# Side-chain replacements in a nanobody against a DUF5666 protein

The target is a bacterial DUF5666 domain-containing protein.

Target sequence: MTKAACAAILLGLSAPAYVHHSGAGFDRSKTIELVGTVREFNWTNPHASFKVDVVDADGKVDTWAIEMNSPNNLVRQGWKRTTIKPGDKVKVVVNPLRDGRPGGWYVSITLPDGTSLTGEPPR

Starting nanobody, numbered sequentially along the chain: QVQLQESGGGLVEAGGSLRLSCLGSGLISSFNVVGWFRQAPGKEREFVASITILFGDTNYADSVKGRFTISRDNAKNTVYLQMSSLKPEDTAVYYCAGASAGRPKVWGQGTQVTVSS

Predicted starting complex, target first:
Amino acid sequence: MTKAACAAILLGLSAPAYVHHSGAGFDRSKTIELVGTVREFNWTNPHASFKVDVVDADGKVDTWAIEMNSPNNLVRQGWKRTTIKPGDKVKVVVNPLRDGRPGGWYVSITLPDGTSLTGEPPR
Amino acid sequence: QVQLQESGGGLVEAGGSLRLSCLGSGLISSFNVVGWFRQAPGKEREFVASITILFGDTNYADSVKGRFTISRDNAKNTVYLQMSSLKPEDTAVYYCAGASAGRPKVWGQGTQVTVSS
């Protein structure tokens, strides 16, 4: 019995996404759902961010870089700096990068306890 | 490490059904995702279906959509593959596998499914 652990590796996908454009780099017409494990969470100005490790059934890991609004805006959406931590399993919806790299703009998240937070446009 | 063991394979006529089980020796919640794969003689192993353990999100290969259903029962440490409308082309050894970030994938030993015309 052969174990065919074929690694279908998408080259260059673990690099951080440097998307610092006023939405031009993100495809706002599309949403994708990511289920994964939080690698890090950065609660900083002017934009919070986190990384999520998405594991497929083949065992391939794609690390997605998720950009978010400022902490002040996120607090109004129910976030705290402790809302997620490394190791948390989450479902996150993002507007993906147009170029196909593993990154996106935060839309909503389902937390490990099943509760959801939804992003809103800045006011 | 949690080990996985398949059961439920066998011989079935075309159009029939089988339910495969993938039992974990411990908590399957230690996996991010559990999947079913199959390997027919002379072919490469191929993806069939997967389910995320915590949230229950499923994915299917196009060739099985609408005919197969993956589910999990975390309390029983078991993932199921309900196979319906079976075709001779579904004949293969079926494997379950558990995947986690930063750890090697865990494979079961496989169970034979044979679909006769």
């Amino acid at each position: 019995m052969t174990k065919a652990a074929c690694a279908a590796i998408l080259l260059g996908l673990s690099a951080p996404a440097y998307v610092h454009h006023s939405g031009a780099g993100f495809d706002r017409s599309k949403t994708i759902e990511l289920v994964g494990t939080v690698r890090e969470f950065n609660w900083t100005n002017p934009h919070a961010s986190f990384k999520v490790d998405v594991v497929d059934a083949d065992g391939k890991v794609d690390t997605w870089a998720i950009e978010m609004n400022s902490p002040n805006n996120l607090v109004r959406q129910g976030w705290k700096r402790t809302t997620i931590k490394p190791g948390d399993k989450v479902k996150v919806v993002v507007n993906p990068l147009r170029d196909g790299r593993p990154g996106g703009w935060y839309v909503s998240i389902t937390l490990p306890d099943g509760t959801s937070l939804t992003g809103e446009p800045p006011r | 490490q949690v080990q996985l063991q398949e059961s439920g394979g066998g011989l079935v006529e075309a159009g029939g059904s089988l339910r495969l089980s993938c039992l974990g020796s411990g908590l399957i919640s230690s996996f991010n995702v559990v999947g079913w794969f199959r390997q027919a003689p002379g072919k490469e192993r191929e993806f069939v279906a997967s389910i995320t353990i915590l949230f229950g999100d499923t994915n299917y290969a196009d060739s099985v959509k609408g005919r197969f259903t993956i589910s999990r029962d975390n309390a029983k440490n078991t993932v199921y593959l309900q196979m319906s409308s079976l075709k001779p082309e579904d004949t293969a050894v079926y494997y379950c596998a558990g995947a986690s970030a930063g750890r090697p994938k865990v494979w079961g030993q496989g169970t034979q499914v044979t679909v006769s015309s």

Every structure and outcome here comes from a prediction model, and none from a laboratory measurement.

## N32L and S100D

In the N32L/S100D variant, predicted recognition of the target is better. In CDR1, Asn32 hydrogen-bonds to target Thr37 and rests on Val55; leucine gives up that bond but also reaches Val35, Gly36 and Lys89. In CDR3, Ser100 only grazes target Val55, whereas aspartate picks up the Thr37 hydrogen bond and forms a salt bridge with Lys89. Either replacement could be responsible, and both go forward into the reference, the best design so far.

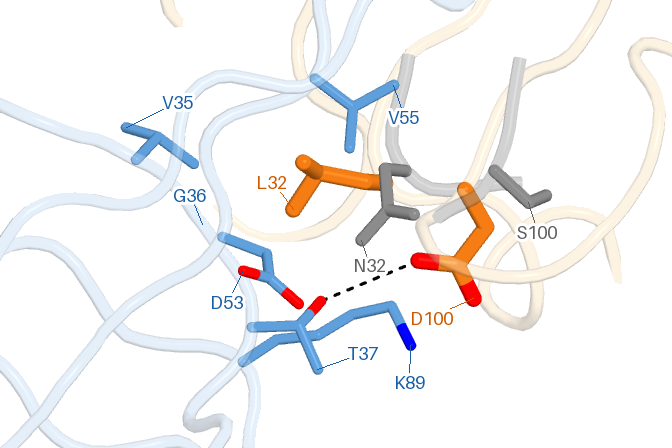
N32L and S100D near target Val35, Thr37, Val55 and Lys89, with old side chains gray, new ones orange and target residues blue. Here and below, any dashes link polar atoms that lie close in one sampled model; the text counts only contacts that most of the models share.

## D57Y and A101G

With D57Y and A101G, binding would probably be severely compromised. The model cannot place this variant reliably. In the reference, CDR2 Asp57 pairs with target Lys91, despite the like charge of nearby Glu33, and CDR3 Ala101 leans on target Asp53. Tyrosine removes the charge and glycine the methyl group, so either loss could matter.

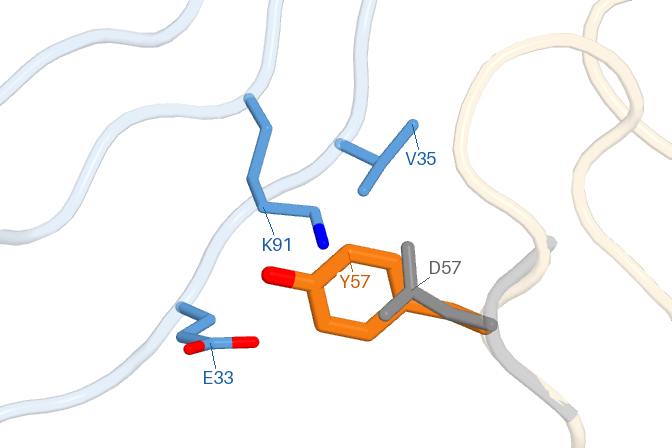
D57Y overlaid on the reference pose, with target Glu33, Val35 and Lys91.

## F55V and D57E

The F55V/D57E variant, set against the reference, is a much weaker predicted binder. No dependable pose emerges. CDR2 Phe55 normally covers target Val35, Lys89, Val90, Lys91 and Thr110, a patch probably too wide for valine. Glutamate keeps the charge at binder position 57 but may carry it too far for Lys91.

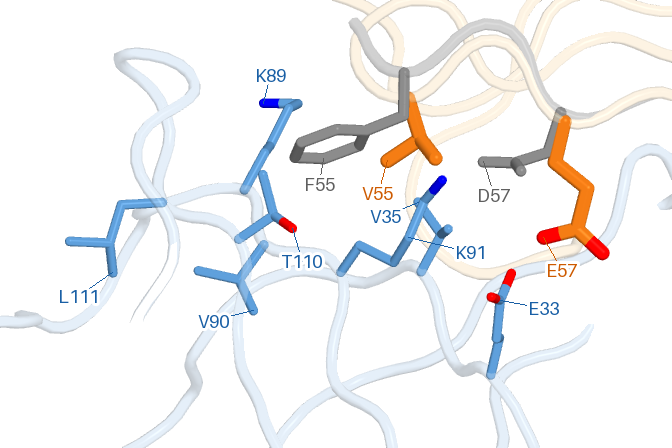
F55V and D57E overlaid on the reference pose, with target Glu33, Val35, Lys89, Lys91 and Thr110.

## T52I

Were the binder to take on T52I, the expected result would be a large loss of binding. CDR2 Thr52 sits against target Val35, which looks like a good partner for isoleucine, yet the complex becomes uncertain. The extra bulk may not fit, or the loop may need the hydroxyl.

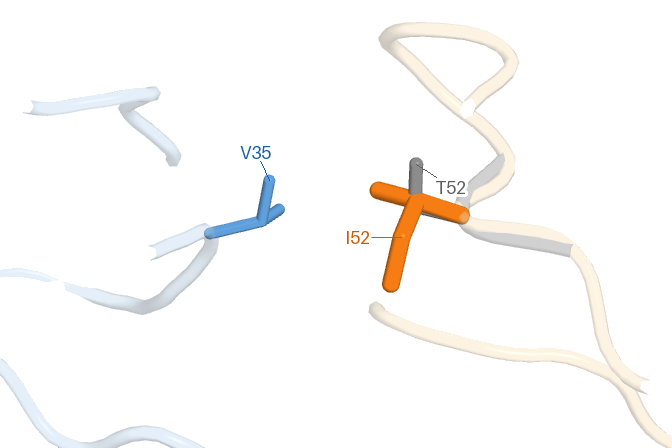
T52I overlaid on the reference pose, with target Val35.

## L32T

With L32T, modelled binding rises. Threonine keeps target Val35 and Val55 while letting go of Gly36 and Lys89, and the binder's Ala101 now reaches target Val61. A compact side chain may let the neighbouring loops settle better. Thr32 joins the reference.

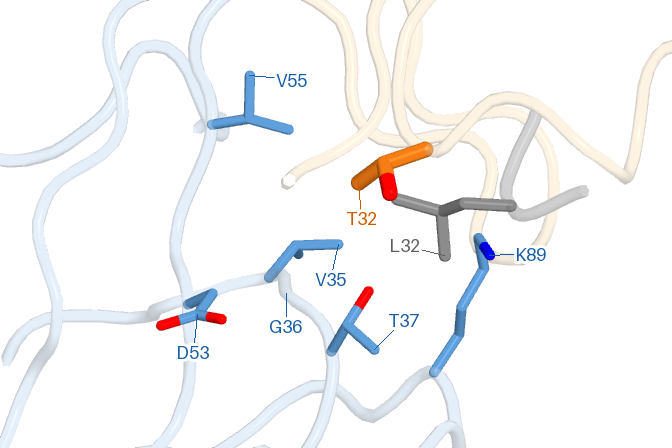
L32T with target Val35, Gly36, Val55 and Lys89.

## T32H and A101V

In the T32H/A101V variant, predicted recognition is poorer. His32 retains threonine's partners, adds target Gly36 and hydrogen-bonds to the Val35 backbone, which the binder's Asp57 also approaches on that residue's strand. Val101 keeps target Asp53 but loses Val61. The added contacts bring no net benefit, and this step cannot separate the two replacements.

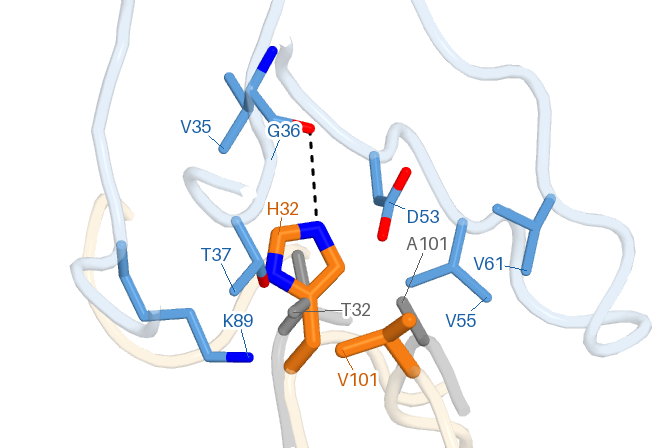
T32H and A101V with target Val35, Gly36, Asp53, Val55 and Val61.

## L54Y and A101Y

If L54Y and A101Y were made, binding would probably be badly impaired. CDR2 Leu54 only brushes target Lys89 and Pro112, while Ala101 nestles against Asp53 and Val61. With tyrosine at both positions the model finds no convincing arrangement, possibly because a ring crowds one site or both.

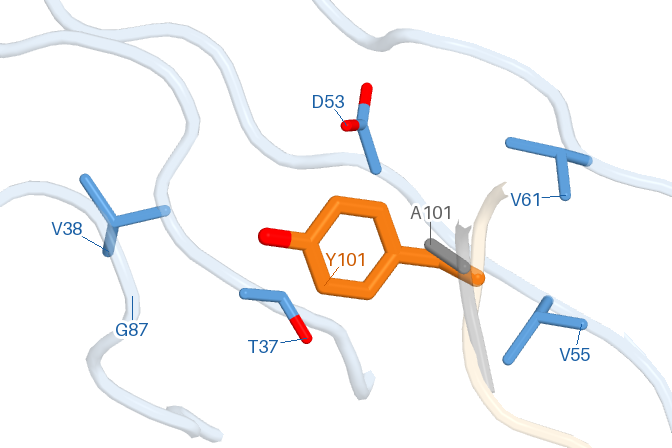
A101Y overlaid on the reference pose, with target Thr37, Asp53, Val55 and Val61.

## S50L and T58V

The S50L/T58V variant is computed to be a weaker binder than the reference. In CDR2, Ser50 hardly reaches target Ala57, whereas leucine presses on it and on Ala5. Binder position 58 has no consistent partner as either threonine or valine. These contacts do not explain the decline.

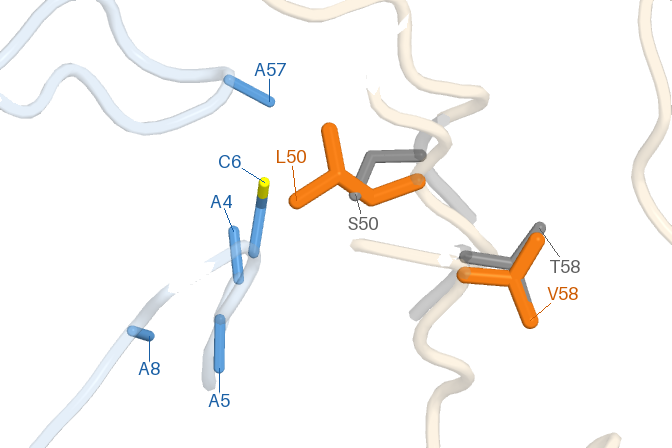
S50L and T58V with target Ala5, Ala8 and Ala57.

## F31L

F31L is expected to bring essentially no change in binding. Phenylalanine and leucine alike only skim target Lys89 from CDR1, so the ring appears dispensable. Elsewhere, the binder's Asp57 packs closer to target Lys91 and its Ala101 leaves Asp53. The reference keeps Phe31.

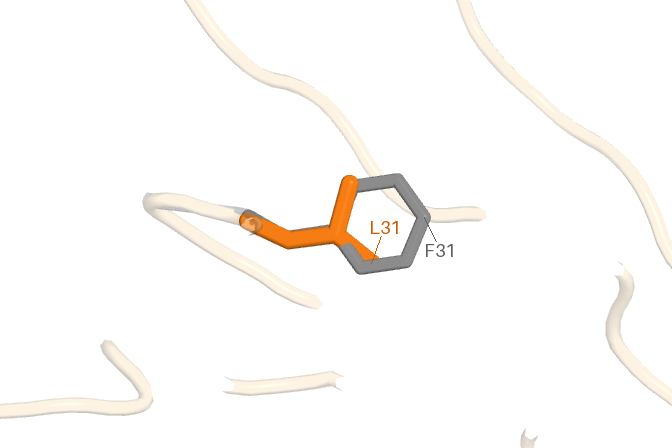
F31L, with no target residue near enough to draw.

## T32Q and A101V

With T32Q and A101V, binding drops in the model. Gln32 trades target Val35 for Gly36, keeps Val55, and hydrogen-bonds to Thr37 and the backbones of Asp53 and Val55. Val101 stays on target Asp53 and exchanges Val61 for Val55. The new hydrogen bonds may not repay the cost of burying a polar amide, though the valine could also contribute.

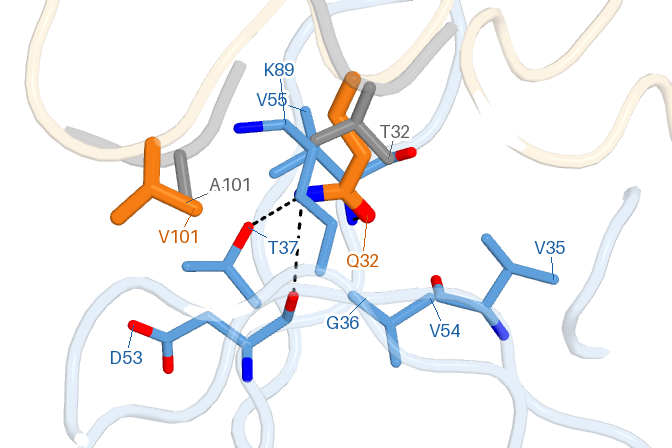
T32Q and A101V with target Val35, Gly36, Thr37, Asp53 and Val55.

## F31P

In the F31P variant, predicted recognition is far poorer. Proline has the same marginal contact with target Lys89 as phenylalanine, and the binder's Ser30 even gains a backbone hydrogen bond to that lysine. Since leucine is tolerated here, I suspect proline's constraint on the CDR1 backbone.

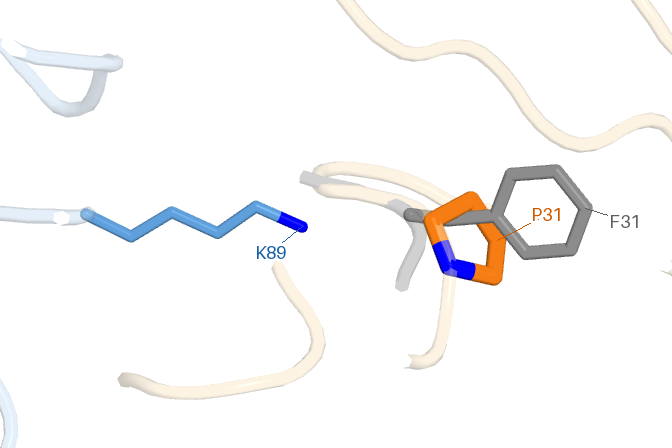
F31P with target Lys89.

## A101Y

On its own, A101Y would probably compromise binding severely. Alanine lies against target Asp53 and Val61; tyrosine keeps Asp53 but meets Arg39 in place of Val61. The ring seems too large for this niche, which could suffice to explain the earlier result with L54Y.

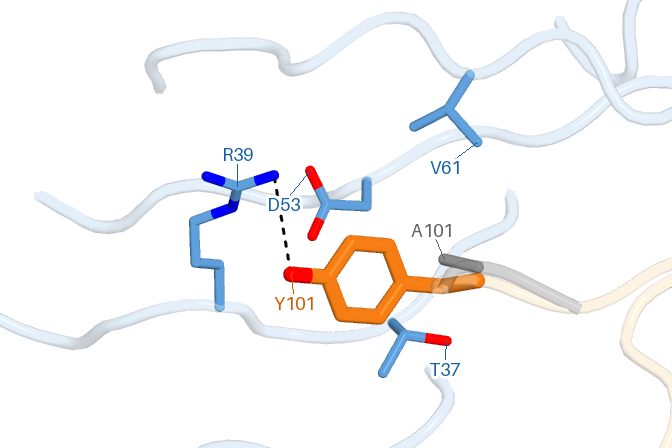
A101Y with target Thr37, Arg39, Asp53 and Val61.

## D100S

The D100S variant, compared with the reference, is a weaker predicted binder. Restoring serine exchanges the salt bridge to target Lys89 for a glancing touch on Val55, and the binder's Ala101 loses target Val61. This isolates a contribution from Asp100, most likely through its charge.

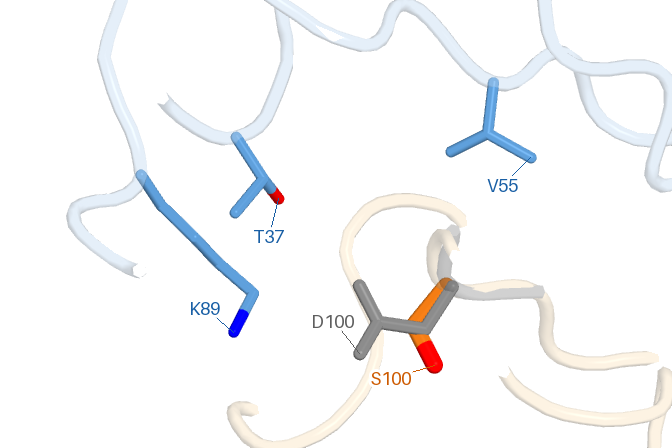
D100S with target Thr37, Val55 and Lys89.

## D57Y and D100S

Were the binder to take on D57Y and D100S, the model would expect a large loss of binding. The carboxylates that pair with target Lys91 and Lys89 are both gone, and the placement becomes unreliable. D100S alone costs less, which suggests that Asp57 matters too.

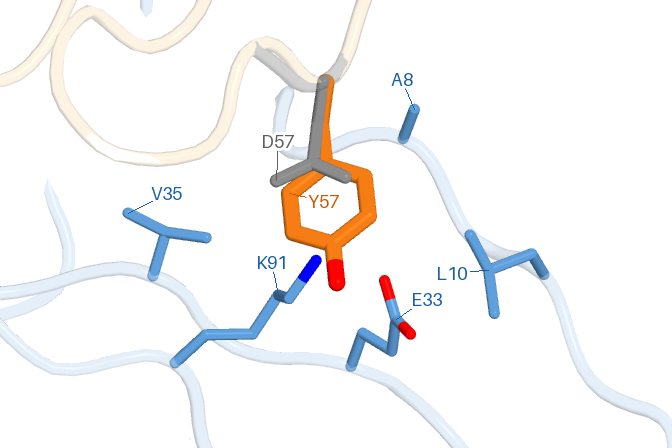
D57Y overlaid on the reference pose, with target Glu33, Val35 and Lys91.

## F31L and L54M

With F31L and L54M, modelled binding holds roughly steady. Binder position 31 remains peripheral, and its Asp57 again packs closer to target Lys91. Met54 settles onto target Lys89 and Pro112, which leucine only brushes, but the fuller contact yields no clear gain. Neither replacement is kept.

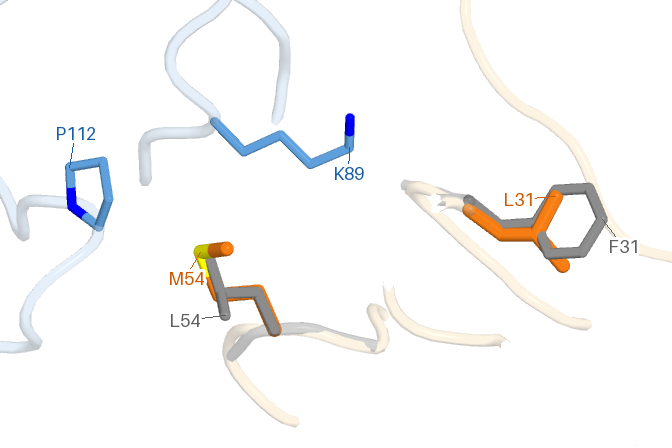
L54M and F31L with target Lys89 and Pro112.

## D100M and K105W

In the D100M/K105W variant, predicted recognition is much worse. The model settles on no trustworthy complex. Methionine cannot reproduce the salt bridge from Asp100 to target Lys89. CDR3 Lys105 normally lies along target Asp58 and hydrogen-bonds to the Ala57 and Asp58 backbone, and tryptophan may be too bulky for that loop.

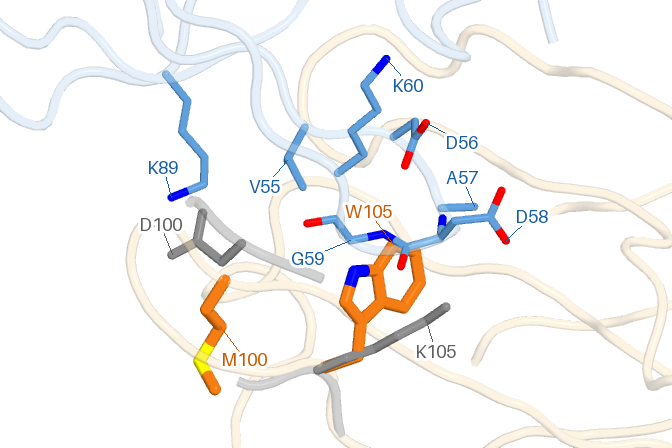
K105W and D100M overlaid on the reference pose, with target Ala57, Asp58, Gly59 and Lys89.

## A101V and K105L

If A101V and K105L were made, binding would probably improve. Val101 keeps target Asp53 and shifts from Val61 to Val55. Leu105 gives up lysine's backbone hydrogen bonds and lies against target Asp58 and Gly59, while the binder's Asp57 packs closer to Lys91. Nonpolar packing may suit this loop better, though neither replacement is tested alone. Both are carried forward, and the result suggests that position 32 contributed to the earlier losses with A101V.

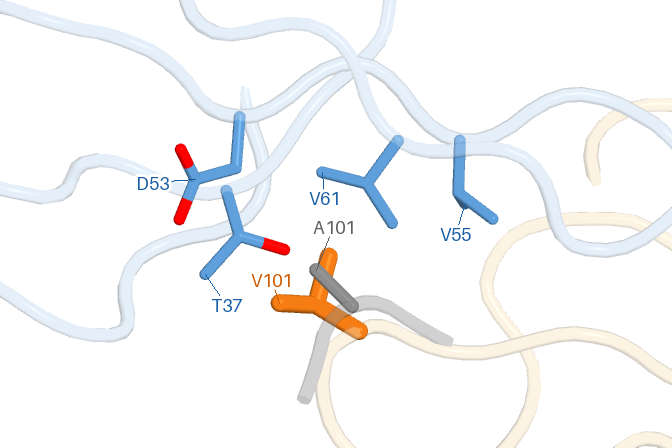
A101V with target Thr37, Asp53, Val55 and Val61.

## T32K

The T32K variant, set against the reference, is computed to be a far weaker binder. Thr32 rests on target Val55, whereas lysine leaves the pose unresolved. A long, charged side chain probably fits poorly beside this valine and may be repelled by target Lys89.

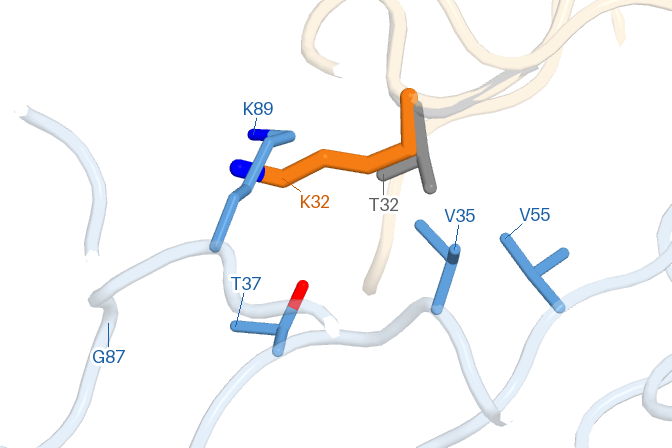
T32K overlaid on the reference pose, with target Val35, Thr37, Val55 and Lys89.

## The resulting design

The best design carries N32T, S100D, A101V and K105L. It is predicted to bind far better than the starting nanobody, with a confidently modelled interface.

Final sequence: QVQLQESGGGLVEAGGSLRLSCLGSGLISSFTVVGWFRQAPGKEREFVASITILFGDTNYADSVKGRFTISRDNAKNTVYLQMSSLKPEDTAVYYCAGADVGRPLVWGQGTQVTVSS

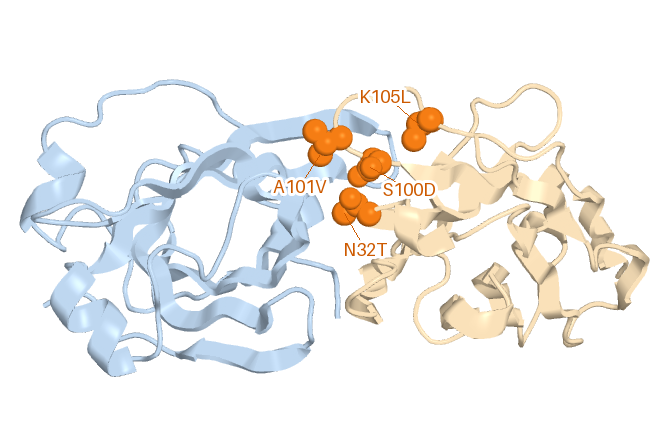
The whole final complex, target pale blue and binder pale orange, with side chains that differ from the start as orange spheres.

## What this target wants from a binder

The predictions favor nonpolar packing on the target's strands, supported by aspartates facing its lysines. The binder's Phe55 spans target Val35, Lys89, Val90, Lys91 and Thr110, while Asp100 pairs with Lys89 and Asp57 with Lys91. Of these binder residues, only Asp100 is tested in isolation.

Compact side chains are preferred near the target's valines: threonine at binder positions 32 and 52, and alanine or valine at 101. The target's Ala57–Gly59 loop is covered by the binder's Val33, framework Phe37 and Phe47, and Leu105. Binder positions 31 and 54 tolerate leucine and methionine respectively, without clear benefit.

The predictions argue against proline at binder position 31, lysine at 32, isoleucine at 52, tyrosine at 101 and loss of either aspartate. Extra hydrogen bonds or wider contact do not by themselves make a better predicted binder.